The starting design is a minibinder of 88 residues that lies against a DUF2442 domain-containing protein from Pseudomonadota, meeting it through several strands and the loops between them.

Target sequence: MHTHANAEEDRTPEIIPPITPSAPWRVREVEPRPQFRLWVRFNDGTEGDVDMAGLVRSSGAGVFAALRDEMLFRQVRLECGAVTWPGDLDLAPDAMYEAIKVHGEWVVE

Starting binder sequence: MKIKREEQTVIIPLNKKGELKYSEQDIFAKDEKGISVDLITKEVDGKLVIKESKAHNSKPPSKTIIKEVEIEKLKGKYKVTFILEEIV

Predicted complex (target, then binder):
């Protein structure tokens, strides 16, 4: 379920998303693996891998370049059903869930 | 480093009696840029309480954080307004 907003306008339009009593795409477990990978399990029991090496090693990593530090990468936690690192870096759990559900993994680039 | 302030509003409708439909709700709102807000709400004493909330960016390499949350009860709905900062 998705809501759209125009970030640069005087007023954000009201958006009435469908209300879902549960969301299977919330992450329940996360474990860091070598080479900038994660294993995750979602609220509905779906499991899969996240491969962040392409993003983290790229010249376009932006704020995610901080995760090149393995000690920081290993400090991943869960906040509100999303994988999160110190410095408020996170990955969207809905995009992660969809990729894993369809392909068995999410290669983040 | 650039910091942008953004606003996202989520509407939570009430039933005809002015009540929340569920004692706990899992809500997701996403804009066309891929910036989203997740929230888990619950009802406490007939009122909406935000149990957890977090903003996400599904398009690295940026991050988005929630700076402020305002909850306003209106006729037939709650209006939840998030003030966000996007860091690129």
């Amino acid at each position: 379920m998705h809501t759209h907003a125009n970030a640069e306008e005087d007023r954000t339009p009201e958006i009435i998303p469908p209300i879902t009593p549960s969301a299977p795409w919330r992450v329940r477990e996360v474990e860091p693996r070598p080479q900038f990978r994660l294993w995750v399990r979602f609220n509905d029991g779906t499991e899969g891998d996240v491969d962040m090496a392409g993003l983290v090693r790229s010249s376009g990593a932006g704020v995610f370049a901080a995760l090149r530090d393995e000690m920081l990468f290993r400090q991943v936690r869960l906040e509100c059903g999303a994988v999160t690192w110190p410095g408020d870096l996170d990955l969207a759990p809905d995009a992660m869930y969809e990729a894993i559900k369809v392909h068995g993994e999410w290669v983040v680039e | 480093m650039k910091i942008k302030r953004e606003e996202q509003t989520v509407i939570i409708p009430l039933n005809k009696k002015g009540e929340l439909k569920y004692s706990e709700q899992d809500i997701f709102a996403k804009d066309e840029k891929g910036i989203s807000v997740d929230l888990i709400t619950k009802e406490v004493d007939g009122k909406l309480v935000i149990k957890e909330s977090k903003a996400h960016n599904s398009k690295p390499p940026s991050k988005t954080i929630i700076k402020e949350v305002e909850i306003e009860k209106l006729k037939g709905k709650y209006k939840v307004t998030f003030i966000l900062e996007e860091i690129v």

On the binder's second strand, D26 pairs with target R26, F28 rests against target W25 and D94, and K30 forms a salt bridge with D94. On the fourth strand, K54 bridges target E79 and D90, and H56 hydrogen-bonds to D90. Binder P60 and P61 lie against target L55, A61, G62 and F64. All structures and outcomes here are computed, so nothing said about binding rests on measurement. Each trial makes one mutation in the running best, which at first is the starting design.

What does K63R do on the binder's fifth strand? It is predicted to be severely damaging. The lysine hydrogen-bonds to the backbone of target G87 and leans on L89, whereas the arginine variant cannot be placed reliably on the target. The charge is unchanged, so the broader tip of arginine may be a poor fit here.

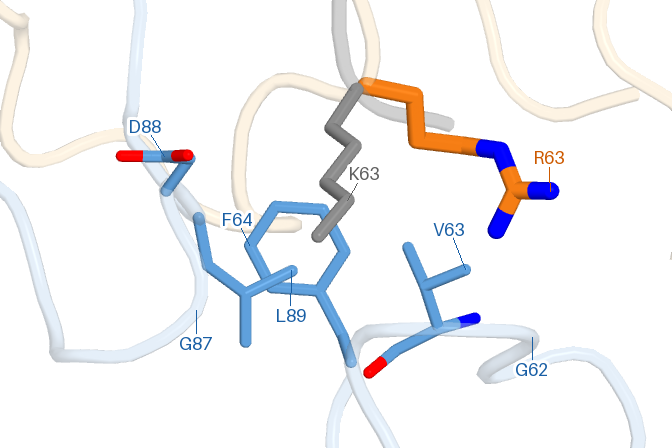
K63R overlaid on the earlier pose near target V63, G87 and L89, with the old side chain in gray, the new one in orange and target residues in blue. Only one of the repeated predictions is pictured each time, with dashes for its possible hydrogen bonds; the description keeps to bonds found in a majority of the models.

How does K77Q, on the sixth strand, fare? It is tolerated in the prediction. Neither residue keeps up any contact with the target, which may be why the charge is dispensable. The binder shifts and its K63 reaches target V63, but with no clear benefit the mutation is not carried forward.

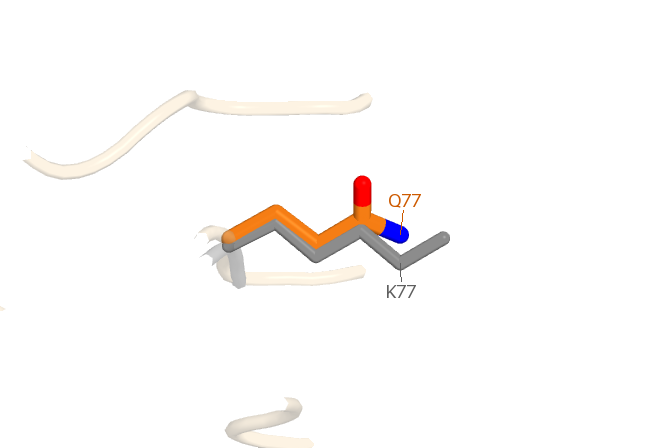
K77Q with the old binder overlaid on the new pose, and no target residue near enough to draw.

What follows from K30Y on the second strand? The modelled interface deteriorates sharply. Lysine supplies a salt bridge to target D94 that a neutral, bulky tyrosine cannot, and the variant finds no dependable binding position. This suggests that the acidic side chain needs a positive partner here.

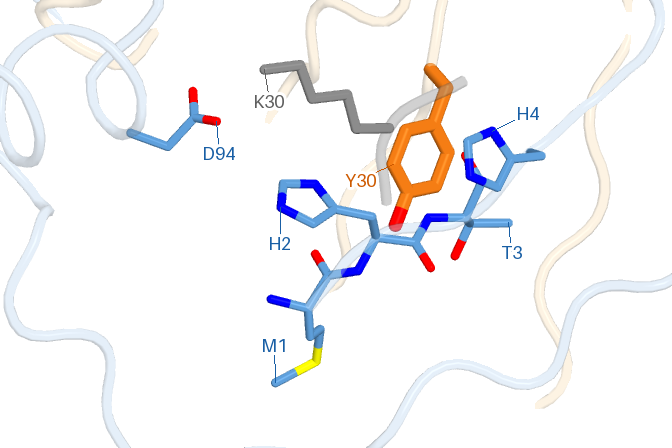
K30Y overlaid on the earlier pose, with target D94 and M1 through H4.

What about E52L on the fourth strand? It comes out behind in the prediction. The glutamate only grazes target C80, yet with leucine the binder's placement becomes uncertain. So light a contact does not explain the loss.

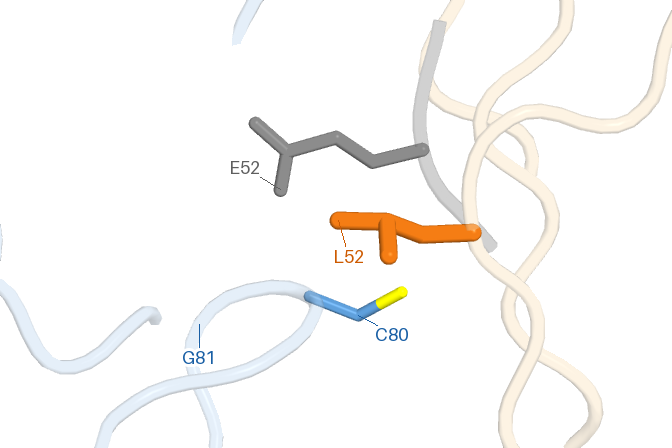
E52L beside target C80 and G81.

How does the design respond to I11F on the first strand? The result is a large predicted loss. The isoleucine has no lasting contact with the target at this stage, and the phenylalanine variant yields no trustworthy complex. The contacts offer no explanation, though a larger ring could disturb the binder's own packing.

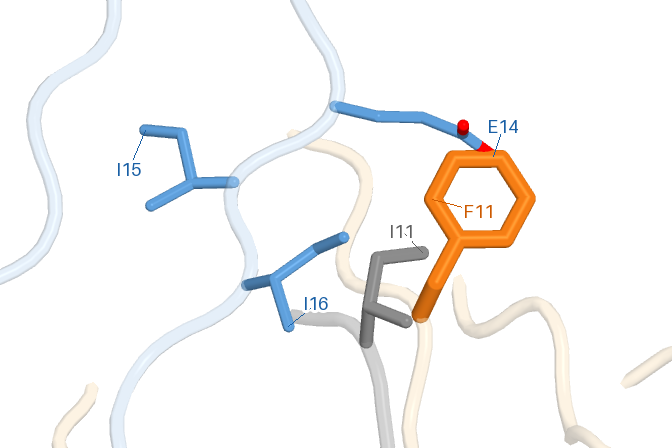
I11F overlaid on the earlier pose, near target E14, I15 and I16.

What is the effect of Q25D on the second strand? It is predicted to be damaging. Binder Q25 just brushes target T20, and with aspartate the model cannot settle on an arrangement. The new side chain is shorter and charged, but the contacts do not show whether either change is responsible.

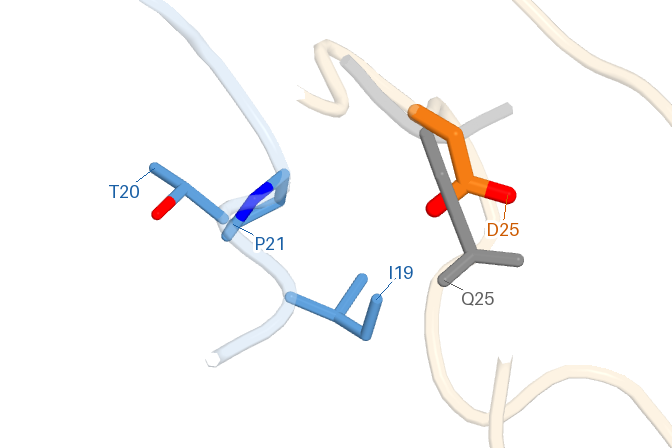
Q25D overlaid on the earlier pose, alongside target I19, T20 and P21.

And D26T, one position along? It falls far behind in the prediction. The aspartate touches target S22, hydrogen-bonds to the backbone of A23 and forms a salt bridge with R26. Threonine can hydrogen-bond but has no charge, and the variant is not reliably docked. The carboxylate probably helps anchor this target loop.

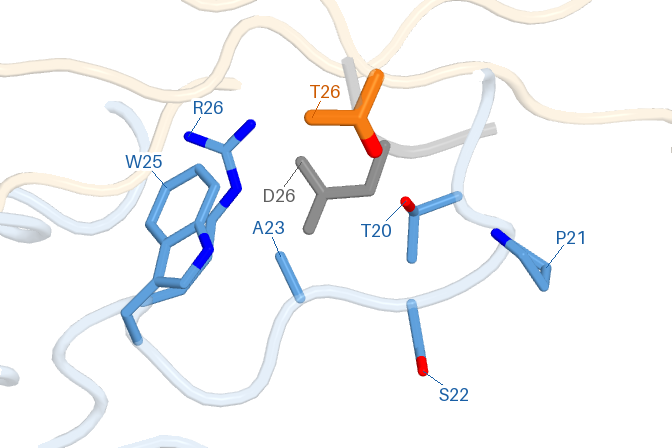
D26T overlaid on the earlier pose, with target S22, A23, W25 and R26.

What happens with H56V on the fourth strand? The prediction is essentially unchanged. Valine keeps the histidine's contacts with target A92 and P93 but gives up its hydrogen bond to D90. The binder also moves, bringing its Q8 and T9 onto target I15 and E14 while its P61 leaves target A61 and G62. These changes may cancel out, and the starting design remains the running best.

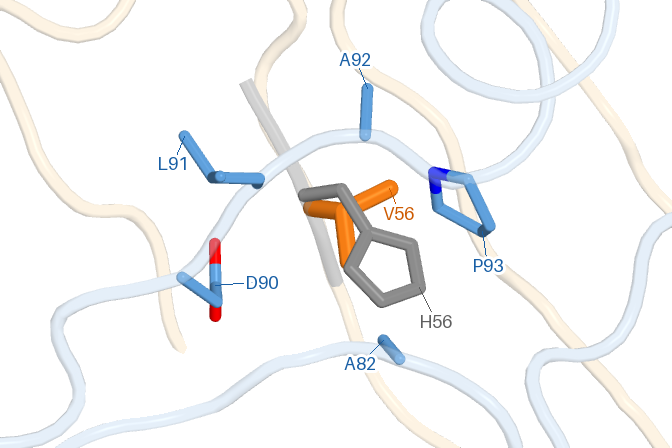
H56V next to target D90, A92 and P93.

Where does F28I, on the second strand, leave the design? It brings a predicted loss. The phenylalanine lies against target W25 and D94, while the isoleucine variant has no well-defined position. A shorter side chain that branches close to the backbone may be unable to reach across these residues.

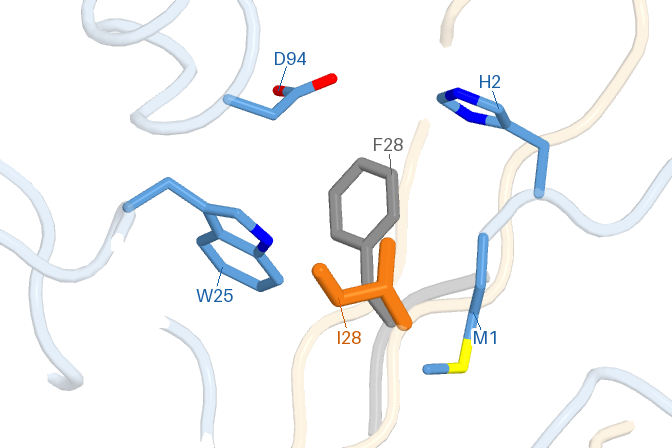
F28I overlaid on the earlier pose, with target W25, D94, M1 and H2.

What does P61G do in the loop after the fourth strand? It is predicted to be strongly advantageous. Proline presses against target A61 and G62, whereas glycine only skims these and L55, V63 and F64. Elsewhere, binder E24 gains a contact with target I19 and a backbone hydrogen bond with T20, and binder Q25 settles against T20. Binder P60 loses target L55, and binder D26 packs less closely with target R26. Since glycine adds little contact itself, the gain plausibly comes from a freer loop that lets the binder seat differently. This variant becomes the running best.

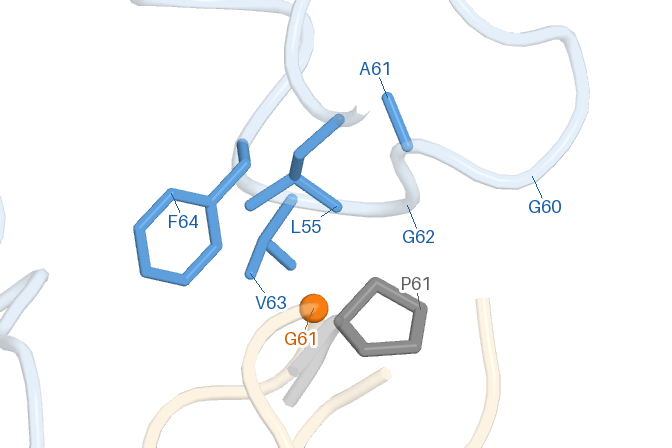
P61G among target L55 and G60 through F64.

With that glycine in place, how does F28K fare? The modelled interface improves. Lysine retains the contacts with target W25 and D94 and adds a salt bridge to D94, so its hydrocarbon stem seems to stand in for the ring while its tip meets the acid. The binder also shifts. Its Q8 meets target I15, and its T9 touches E14 and forms a backbone hydrogen bond with I15, while its Y22 leaves target P18 and its E24 leaves I19 and T20. The running best now carries P61G and F28K.

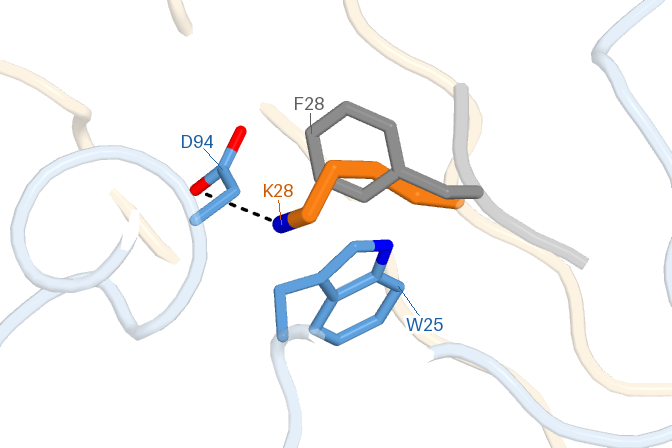
F28K by target W25 and D94, with the old binder overlaid on the new pose.

What comes of S58H, in the same loop as the glycine? It is a predicted loss. Serine lightly touches target A92 and A95, while histidine sits against A92 and hydrogen-bonds to D94. Binder G61 also gains a backbone hydrogen bond with target V63. However, binder K30 loses its salt bridge to D94, and binder P60 comes away from target W106 and V108. The new bonds appear to displace more useful contacts.

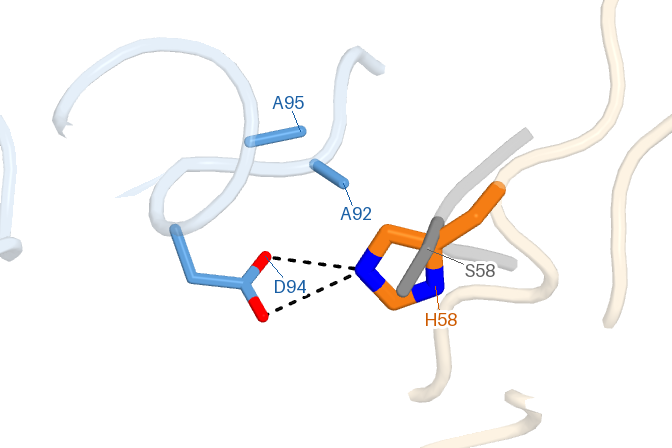
S58H beside target A92, D94 and A95.

How does E52S compare with the running best? It is predicted to be very damaging. Glutamate now rests against target C80, and so does serine, so that contact does not account for the result. The differences lie elsewhere: binder Q8 loses target I15 and binder K79 loses a salt bridge to target E14, although binder K63 gains target V63. The glutamate may influence how the binder sits as a whole.

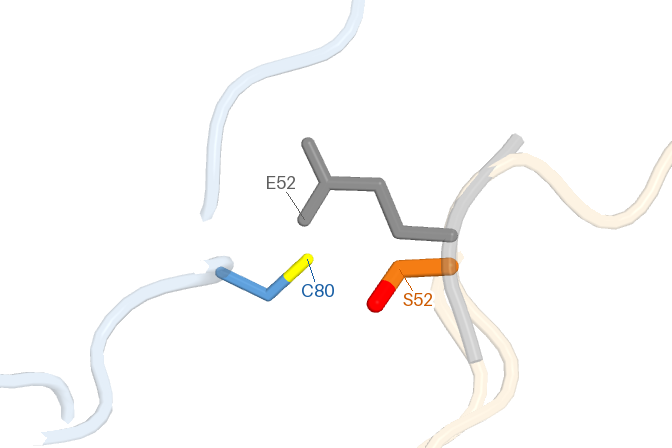
E52S near target C80, with the old binder overlaid on the new pose.

What does reversing a charge with E7K do on the first strand? It is tolerated, with no clear predicted gain or loss. Glutamate grazes target R11 and T12, whereas lysine lies against T12 and forms a salt bridge with target D10. A charge pair at the probably solvent-exposed rim may be worth little, and the mutation is not kept.

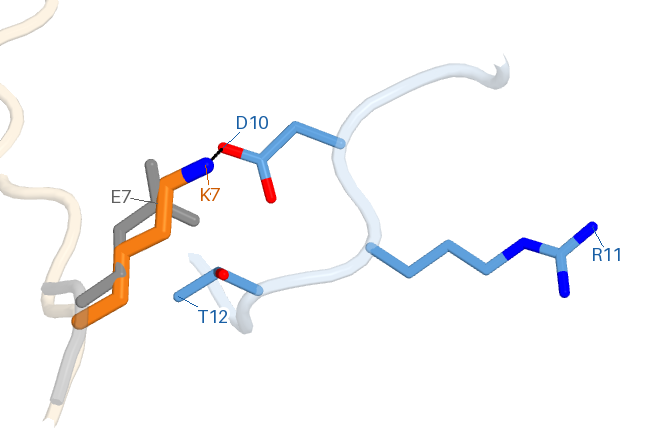
E7K next to target D10, R11 and T12.

What about D31I on the second strand? The modelled interface deteriorates greatly. Aspartate makes only glancing contact with target I15. Isoleucine might seem a natural partner for that hydrophobic residue, yet the variant cannot be positioned with confidence. The contacts leave the cause open.

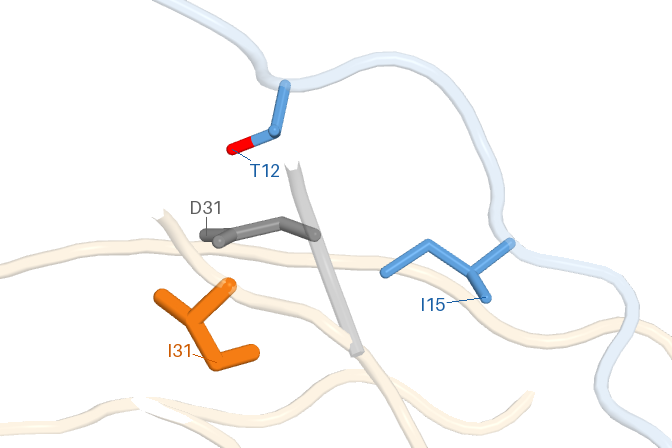
D31I overlaid on the earlier pose, near target T12 and I15.

How does K28R fare? It comes out far behind in the prediction. Like lysine, arginine touches target W25 and forms a salt bridge with D94, but the binder shifts. Its Y22 and S23 engage target P17 and P18, while its Q8 and T9 lose their hold on target E14 and I15, including the backbone hydrogen bond. Positive charge alone is evidently insufficient, and the larger tip may favor a seating that sacrifices the first strand.

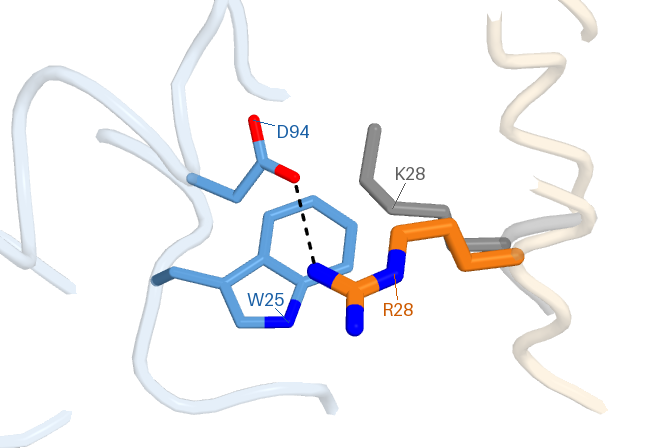
K28R by target W25 and D94, with the old binder overlaid on the new pose.

What happens when E52G removes a side chain from the fourth strand? A large predicted loss follows. The side chain that meets target C80 is gone, and no reliable complex emerges. Leucine, serine and glycine all fall short here and all lack the carboxylate, which suggests that it matters even though it has no evident charged partner on the target.

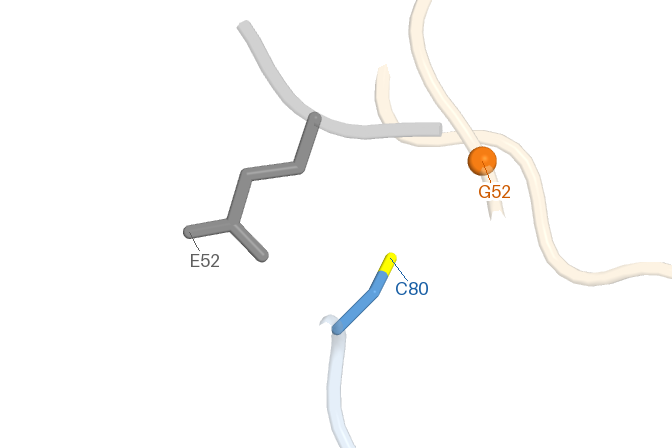
E52G overlaid on the earlier pose, beside target C80.

What is the outcome of D26L on the second strand? It is predicted to be severely damaging. In the running best, the aspartate touches target S22, hydrogen-bonds to the backbone of A23 and pairs with R26, while its own backbone bonds to that of T20. Leucine is similar in shape but has no polar tip, and the binder's position becomes uncertain. As with threonine, losing the carboxylate is the likely cause.

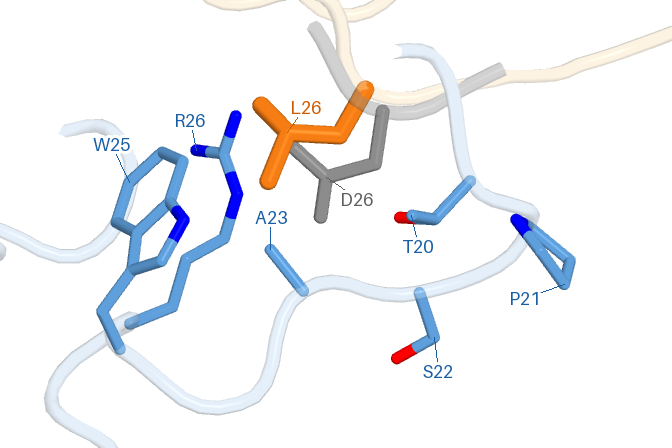
D26L overlaid on the earlier pose, with target T20, S22, A23 and R26.

The best design overall carries P61G and F28K. It comes out far ahead of the starting design in the prediction, and its interface is modelled with confidence.

Final binder sequence: MKIKREEQTVIIPLNKKGELKYSEQDIKAKDEKGISVDLITKEVDGKLVIKESKAHNSKPGSKTIIKEVEIEKLKGKYKVTFILEEIV

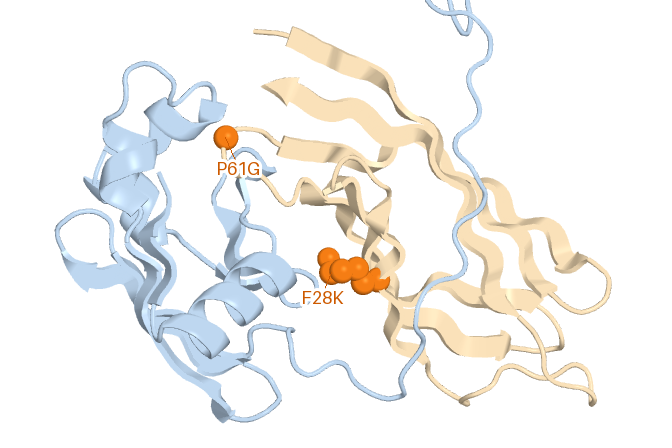
The whole final complex, with the target in pale blue, the binder in pale orange and the side chains that differ from the start as orange spheres.

For this target, the predictions favor a binder that follows the long loop from target E14 to R26 and brings lysines to the acidic residues beyond it. Binder T9 and I11 make backbone hydrogen bonds with target I15, and binder Y22, I27 and A29 provide hydrophobic contact along the loop's prolines and isoleucines. Binder position 26 favors aspartate, facing target R26 and the A23 backbone. Lysines are favored at 28 and 30, facing target D94, and at 63, facing the target G87 backbone. Binder K54 bridges target E79 and D90, although no trial tests it. Glycine at 61 is preferred to proline, beside a binder P60 that rests on target L91, W106 and V108.

The predictions argue against replacing the binder's acids at 26, 31 and 52 with the neutral residues tried, and against assuming that arginine can replace lysine at 28 or 63. They also disfavor larger rings at 11, 30 and 58, aspartate at 25 and isoleucine at 28. Positions 7, 56 and 77 accept the substitutions tried. A new hydrogen bond or salt bridge is no guarantee of a predicted gain, and is best judged together with what it does to the rest of the interface.